Interviewer: A lone phenylalanine, on a helix beside a strand, is the only aromatic residue at this site on a META domain-containing protein from Paracoccus jeotgali.

The target is: MTFKLAALALSTALIAGCTESPGDPASFDGSYRLQLLDGQPIQGSASLTIDGDALSGEGPCNRYTTSNGAEWPSVALAPIASTRRACLIEGGESGFFDAMAQVTQASLSDGVLDLTGPRHSLKFVSE

The starting minibinder is: GYEYLYFIYAYKGELWYFMLEYNYDTGTYTLYKYDPDIDEVIEPDDEALAVMEEVARQIAEHYGIDLENIRIQ

Here is the predicted structure of the unmutated complex.
Amino acid sequence: MTFKLAALALSTALIAGCTESPGDPASFDGSYRLQLLDGQPIQGSASLTIDGDALSGEGPCNRYTTSNGAEWPSVALAPIASTRRACLIEGGESGFFDAMAQVTQASLSDGVLDLTGPRHSLKFVSE
Amino acid sequence: GYEYLYFIYAYKGELWYFMLEYNYDTGTYTLYKYDPDIDEVIEPDDEALAVMEEVARQIAEHYGIDLENIRIQ
Repeated sequence: MTFKLAALALSTALIAGCTESPGDPASFDGSYRLQLLDGQPIQGSASLTIDGDALSGEGPCNRYTTSNGAEWPSVALAPIASTRRACLIEGGESGFFDAMAQVTQASLSDGVLDLTGPRHSLKFVSE
Repeated sequence: GYEYLYFIYAYKGELWYFMLEYNYDTGTYTLYKYDPDIDEVIEPDDEALAVMEEVARQIAEHYGIDLENIRIQ
């Protein structure tokens, strides 16, 4: 008994699955918590909320706000406005603001937001 | 009285710091170059003045302040 092979379907597998969403511009919106600065946790904690081009949150001691003047996923932040409260937590806040001021690129995958620049990287997780 | 807001700006790979002073009596803002290490305003040189013009423009845009109401010192 000869087995008949079905006709070869020449279907092009050209449809690479989109990376999970076309929302790379819109998918940056959300609330995030800083996990790592340059691969290390900071002293204290920091948060980030993205709403369109608006960025805001809290550093270890002070609130901050800025905006992205570039088109996502490119980043060029306006001067970062911050409060200036006395800070009993050593070292974490200046490093966070200094890194944030210099980021040039954003990437979001699986609830992990990476903001990177020529000197620093910040890894946030979605909340 | 007065109120103050502090700014951090990256320029040519350097971090620059500024203080924006609001005068409640006149309704005007003054942008100063700021040194966070000594907690003092400092006199800007010609390059810093040019950077401050751009910083003032961005502040005016983002906070809805008329640029003509921001003095640079």

How do they meet?

Designer: The binder's first strand pairs with the target's backbone at I80 and S82, near that phenylalanine, F97. Every structure and outcome here is predicted, not measured. The best design so far is the incumbent, and each step mutates it.

Interviewer: The first step is L5→I with L15→D. Upgrade or downgrade for binding?

Designer: A large predicted downgrade. Binder L5, in the first strand, rests on target A81, and L15, in the second, on target D98. The variant has no reliable placement. An aspartate facing D98 may be repelled, though neither mutation is tested alone.

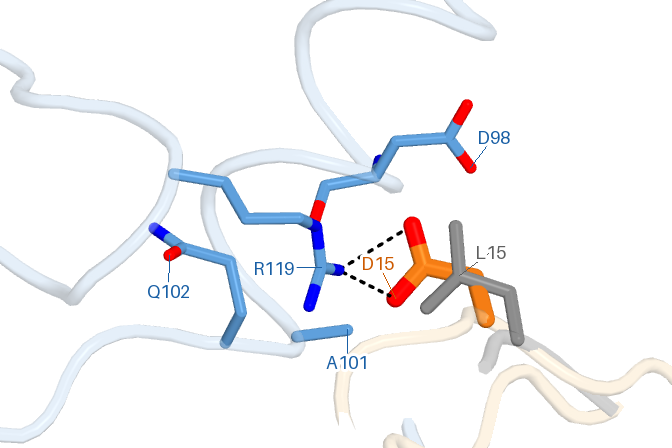
L15→D near target D98, A101, Q102 and R119, with the old side chain gray, the new one orange and target residues blue. Only one of the repeated predictions is pictured each time, with dashes for its possible hydrogen bonds; the description keeps to bonds found in a majority of the models.

Interviewer: Do I8→G, L15→E and H62→I tighten or loosen the modelled complex?

Designer: They loosen it greatly, leaving no trustworthy pose. Glycine removes the side chain touching target F97, and glutamate puts another acid near D98. In the binder's helix, isoleucine cannot make H62's hydrogen bond to target S67. Any of these could contribute.

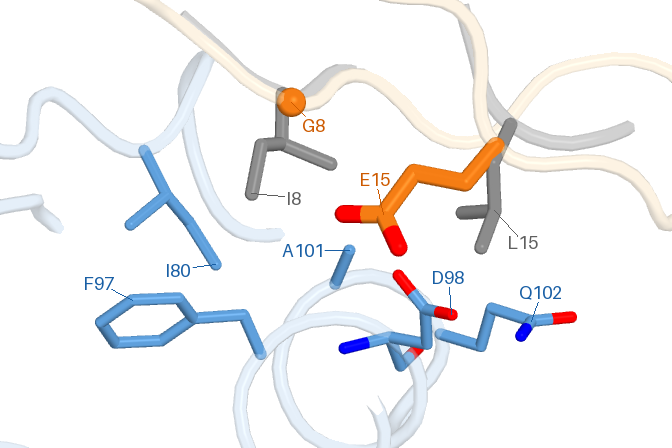
L15→E and I8→G, laid onto the earlier pose, near target I80, F97 and D98.

Interviewer: Tell me whether F7→E, I8→V and Y9→W leave binding better or worse.

Designer: Far worse, by prediction, with no dependable pose. In the incumbent, F7 covers target P79 and A81, I8 meets F97, and Y9 leans on P79. A charge on that nonpolar patch seems unsuitable, but the three mutations cannot be separated.

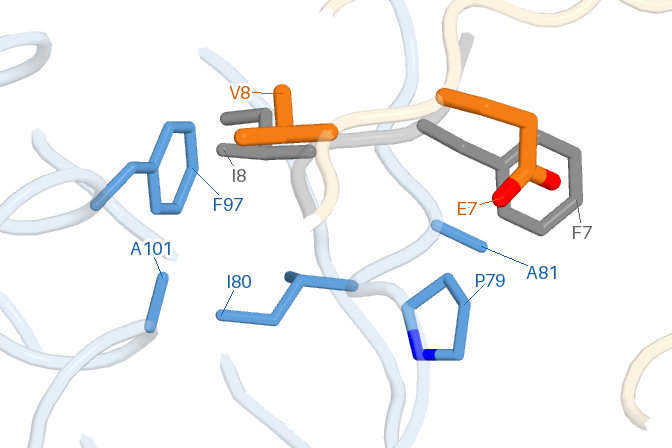
I8→V and F7→E, laid onto the earlier pose, near target P79, A81 and F97.

Interviewer: True or false: L15→Y with H62→S would outbind the incumbent.

Designer: False, it is expected to fall far behind, and its placement is uncertain. Tyrosine is bulkier than the leucine against target D98, while serine may be too short to keep H62's contacts with target S67 and A78.

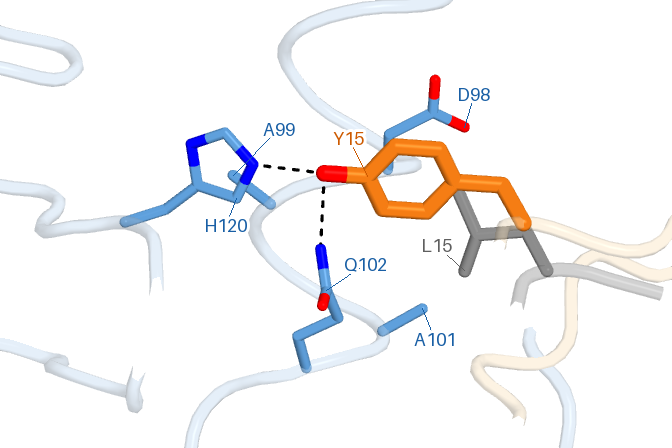
L15→Y near target D98, A101, Q102 and H120.

Interviewer: Is Y6→P with Y17→M an upgrade or a downgrade?

Designer: A predicted downgrade. Like Y6, proline hydrogen-bonds to the backbone of target S82 and touches R84, which binder M19 now reaches too. Position 17, in the second strand, has no lasting contact either way. The contacts don't explain the loss, though proline lacks an amide hydrogen and generally suits strands poorly.

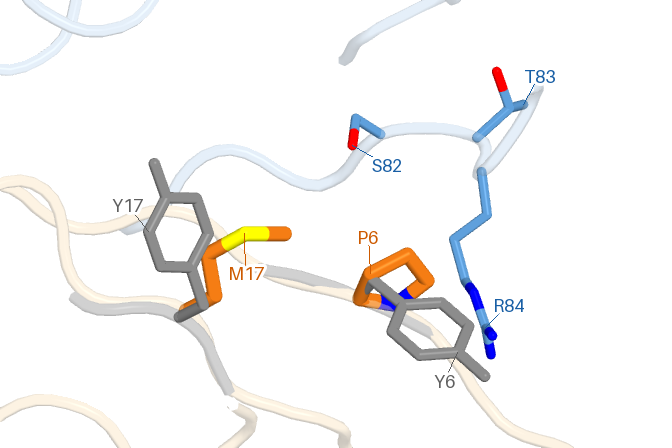
Y6→P and Y17→M near target S82, T83 and R84, with the old binder laid onto the new pose.

Interviewer: What do L15→Y and E53→A do to the complex?

Designer: They loosen it sharply in the model, and no convincing pose emerges. E53, in the binder's helix, has no stable target contact to lose. Suspicion falls on the tyrosine facing target D98, although alanine could act indirectly.

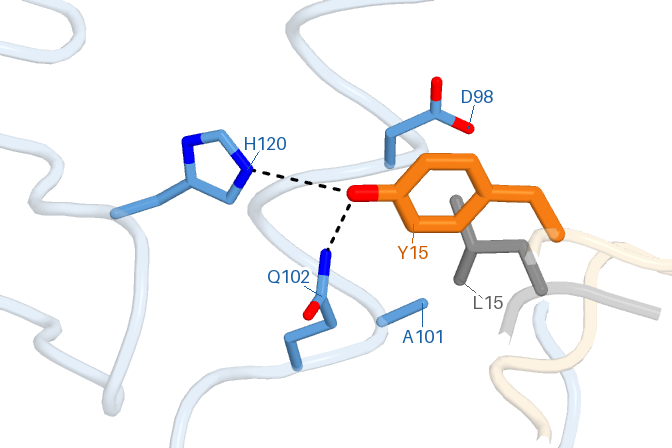
L15→Y beside target D98, A101, Q102 and H120.

Interviewer: And L15→Y with Q58→E, better or worse?

Designer: Much worse in predicted binding, again without a reliable pose. Glutamate charges a helix position that lies against target P79. Still, the tyrosine is common to three heavy losses, suggesting it fits badly here.

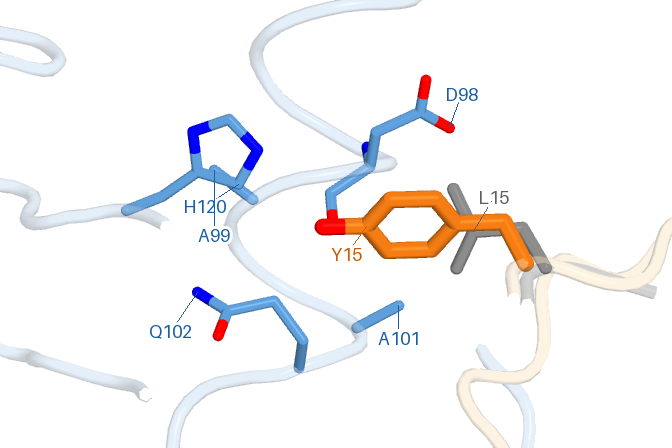
L15→Y with target D98, A99, A101 and Q102 around it.

Interviewer: True or false: L15→K with D39→Y would beat the incumbent.

Designer: False, it is predicted to bind less well. Lysine keeps leucine's contact with target D98 and adds a salt bridge. Tyrosine, in the fourth strand, settles against target R84, which D39 only grazes. These apparent gains don't explain the result.

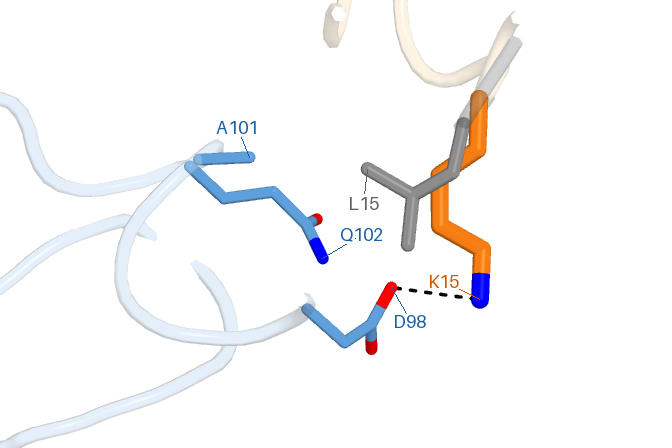
L15→K near target D98, A101 and Q102.

Interviewer: Upgrade or downgrade for I8→S with D39→I?

Designer: A steep downgrade in the prediction. Serine keeps the backbone hydrogen bond to target I80 but loses F97, and binder L5 leaves target A81. Position 39 still just brushes R84. I infer that strand pairing needs support from a nonpolar side chain at 8.

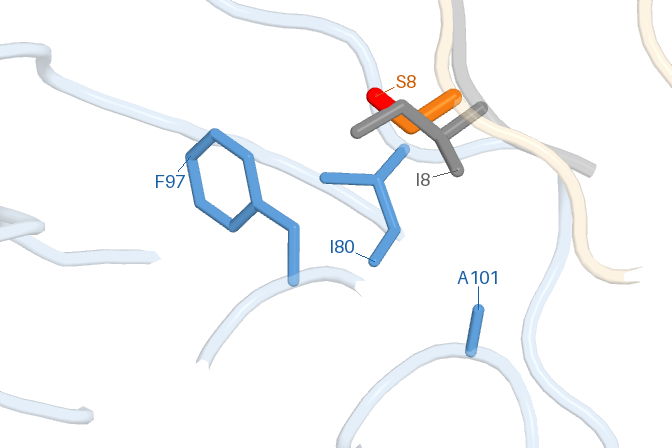
I8→S near target I80, F97 and A101.

Interviewer: Do M19→E and V41→P tighten or loosen things?

Designer: They tighten the modelled complex, and this variant becomes the incumbent. Neither position, in the second and fourth strands, holds a steady target contact before or after. The pose shifts, but direct contacts don't account for the gain.

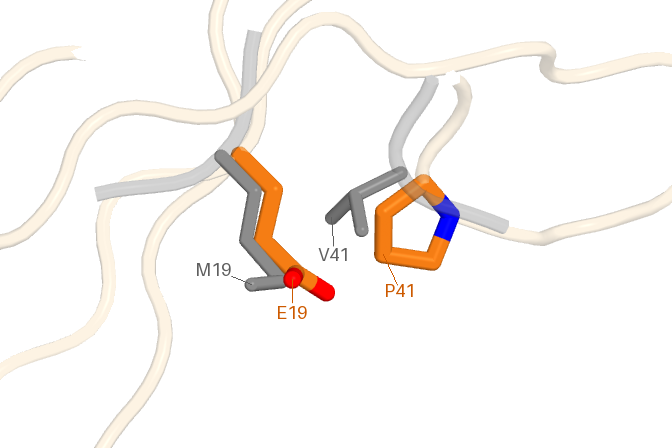
M19→E and V41→P, with no target residue close enough to be drawn.

Interviewer: Better or worse with A10→G, L15→Y and Y63→F?

Designer: Worse, according to the prediction. Tyrosine keeps L15's contacts with target D98 and Q102, adds A101, and hydrogen-bonds to H120 and the D98 backbone. In the helix, F63 sits more firmly on target A81, and H62 gains T66. But glycine loses alanine's hold on Q102 and scarcely reaches A101. That missing methyl, or a more flexible first strand, may outweigh the additions.

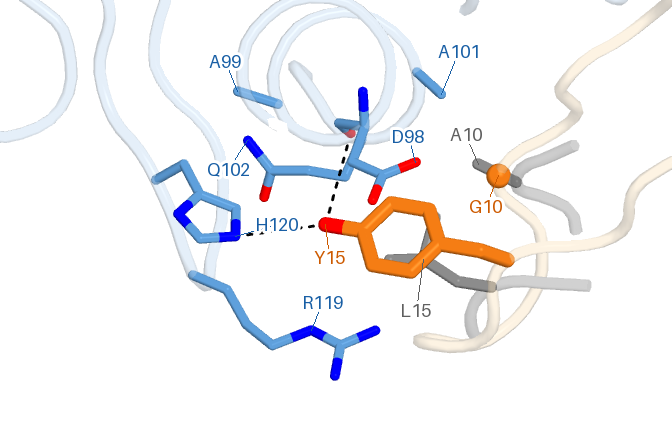
L15→Y and A10→G near target D98, A101, Q102 and H120.

Interviewer: True or false: L5→T with I8→V would outperform the incumbent.

Designer: True in the model, so both carry forward. Threonine rests on target A81, which L5 only skims in this pose. Valine keeps the backbone bond and F97, and adds packing with I80 and A101. Binder Y6 gains a hydrogen bond to R84, Y9 reaches A78 and Y17 reaches D98, while Y34 leaves R84. Smaller, strand-friendly side chains may let the binder sit closer, though neither earns sole credit.

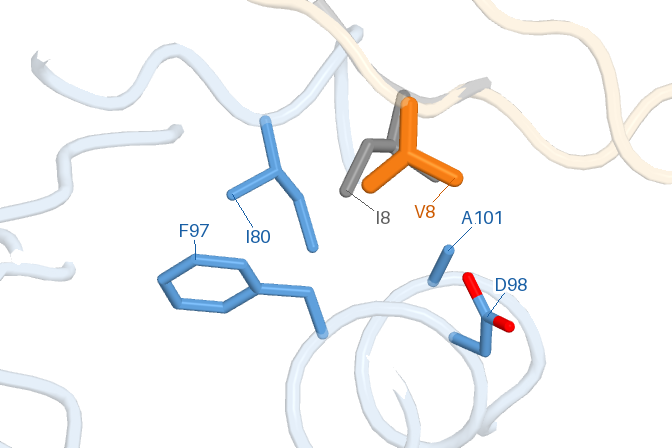
I8→V near target I80, F97, D98 and A101.

Interviewer: Are V8→S and V55→W an upgrade or a downgrade?

Designer: A major predicted downgrade, with no credible pose. Serine puts a hydroxyl where valine meets target I80, F97 and A101. Tryptophan may also crowd target P79, where the helix's V55 sits.

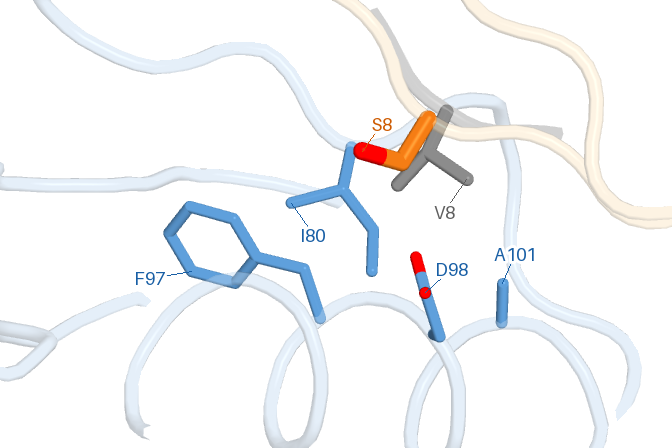
V8→S near target I80, F97 and A101.

Interviewer: Tighter or looser with W16→Y, H62→Q and Y63→F?

Designer: Tighter, as computed, giving a new incumbent. Position 16, in the second strand, stays off the target. Position 62 remains a light touch on target T65 and T66, trading S67 for A78 and P79. F63 lies against A81, which Y63 only grazes, so dropping the hydroxyl may suit that nonpolar spot. Binder Y34 regains R84 as Y6 loses its hydrogen bond there. No mutation is isolated.

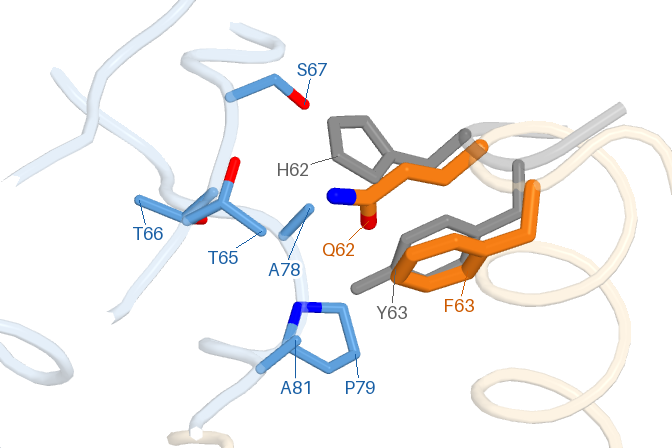
H62→Q and Y63→F near target T65, T66, A78, P79 and A81.

Interviewer: Do F7→M, V8→M and L15→T leave binding better or worse?

Designer: Far worse, the model says. M7 keeps target A81 but loses P79, and M8 keeps I80 and F97 but loses A101. T15 hydrogen-bonds to D98 yet gives up leucine's packing on D98 and Q102, and binder Y17 stops resting on D98. The polar gain probably cannot repay the lost fit.

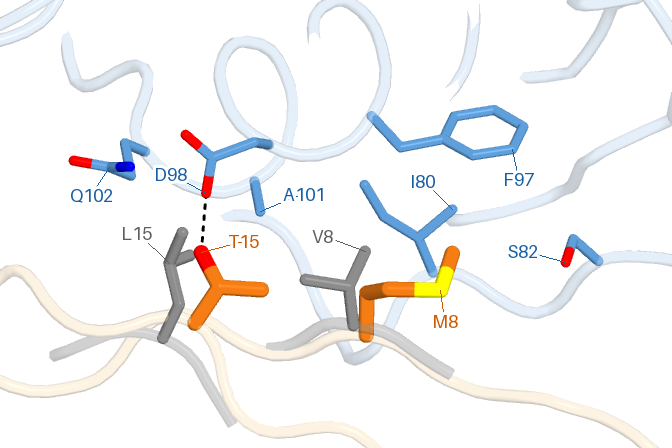
V8→M and L15→T near target I80, F97, D98, A101 and Q102.

Interviewer: True or false: Y9→F with Y17→L would bind better than the incumbent.

Designer: False, it is predicted to trail badly. F9 keeps tyrosine's contacts with target A78 and P79. Leucine, however, loses Y17's hydrogen bond and packing with D98. Binder V8 also slips from I80 and A101, and Y34 from R84. Position 17 is the likelier cause.

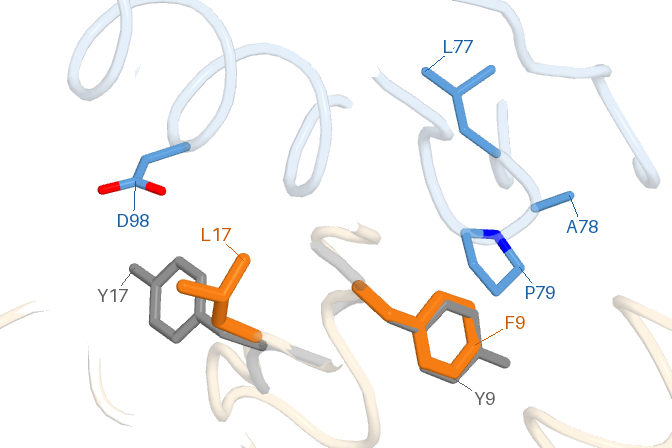
Y9→F and Y17→L near target A78, P79 and D98.

Interviewer: Upgrade or downgrade for F7→I with Y17→F?

Designer: Neither, a sideways move in predicted binding, so the incumbent stays. I7 keeps target P79 but loses A81. F17 stays against D98 without the hydrogen bond. Binder V8 loses its packing, while E19 gains a salt bridge to target R84, perhaps compensating. The ring at 17 may matter more than its hydroxyl.

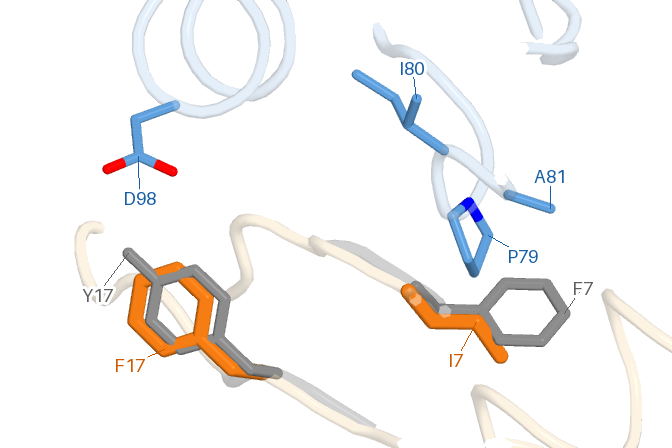
F7→I and Y17→F near target P79, A81 and D98.

Interviewer: Do L15→H and Y17→R tighten or loosen the complex?

Designer: They loosen it in the model. H15 still touches target D98 and hydrogen-bonds to its backbone, but loses Q102. R17 replaces tyrosine's contacts with a salt bridge to D98 and a hydrogen bond to S94. Binder V8 loses I80 and A101, and Y9 loses A78. Again, pairing a charge with D98 seems insufficient.

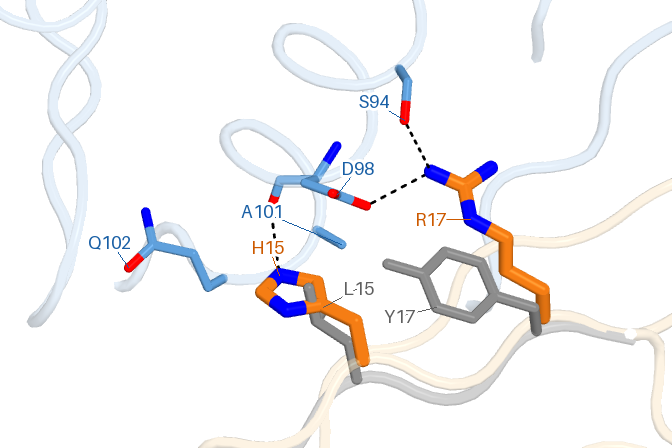
L15→H and Y17→R near target S94, D98, A101 and Q102.

Interviewer: Which design comes out best?

Designer: The one carrying L5→T, I8→V, W16→Y, M19→E, V41→P, H62→Q and Y63→F. It is predicted to bind far better than the start, with a confidently modelled interface.

Its sequence is: GYEYTYFVYAYKGELYYFELEYNYDTGTYTLYKYDPDIDEPIEPDDEALAVMEEVARQIAEQFGIDLENIRIQ

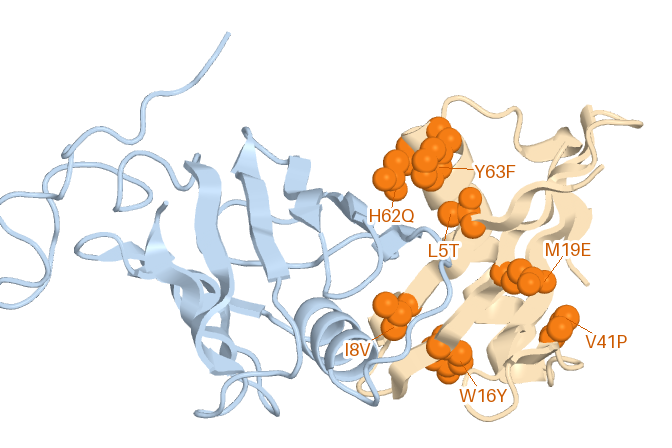
The whole final complex, with the target pale blue, the binder pale orange and the side chains that differ from the start as orange spheres.

Interviewer: So what does this target want from a binder?

Designer: The predictions favor a strand paired through binder positions 6 and 8 with target S82 and I80, with compact side chains along it: threonine at 5, valine at 8 against F97, and alanine at 10 against A101 and Q102. The target's stretch from A78 to A81 takes mostly nonpolar cover from binder F7, Y9, V55 and F63, with Q58 alongside, though isoleucine at 7 appears in a tie. Target D98 seems to prefer leucine at 15 and an aromatic ring at 17. At the edges, binder Y6, Y34 and D39 meet target R84, and the G13 backbone bonds to R119.

The predictions disfavor glycine or serine at 8, and every variant replacing L15 falls behind, even with a new salt bridge or hydrogen bond. Since mutations always come in groups, these preferences are inferences, but they point to close packing ahead of added polar contacts.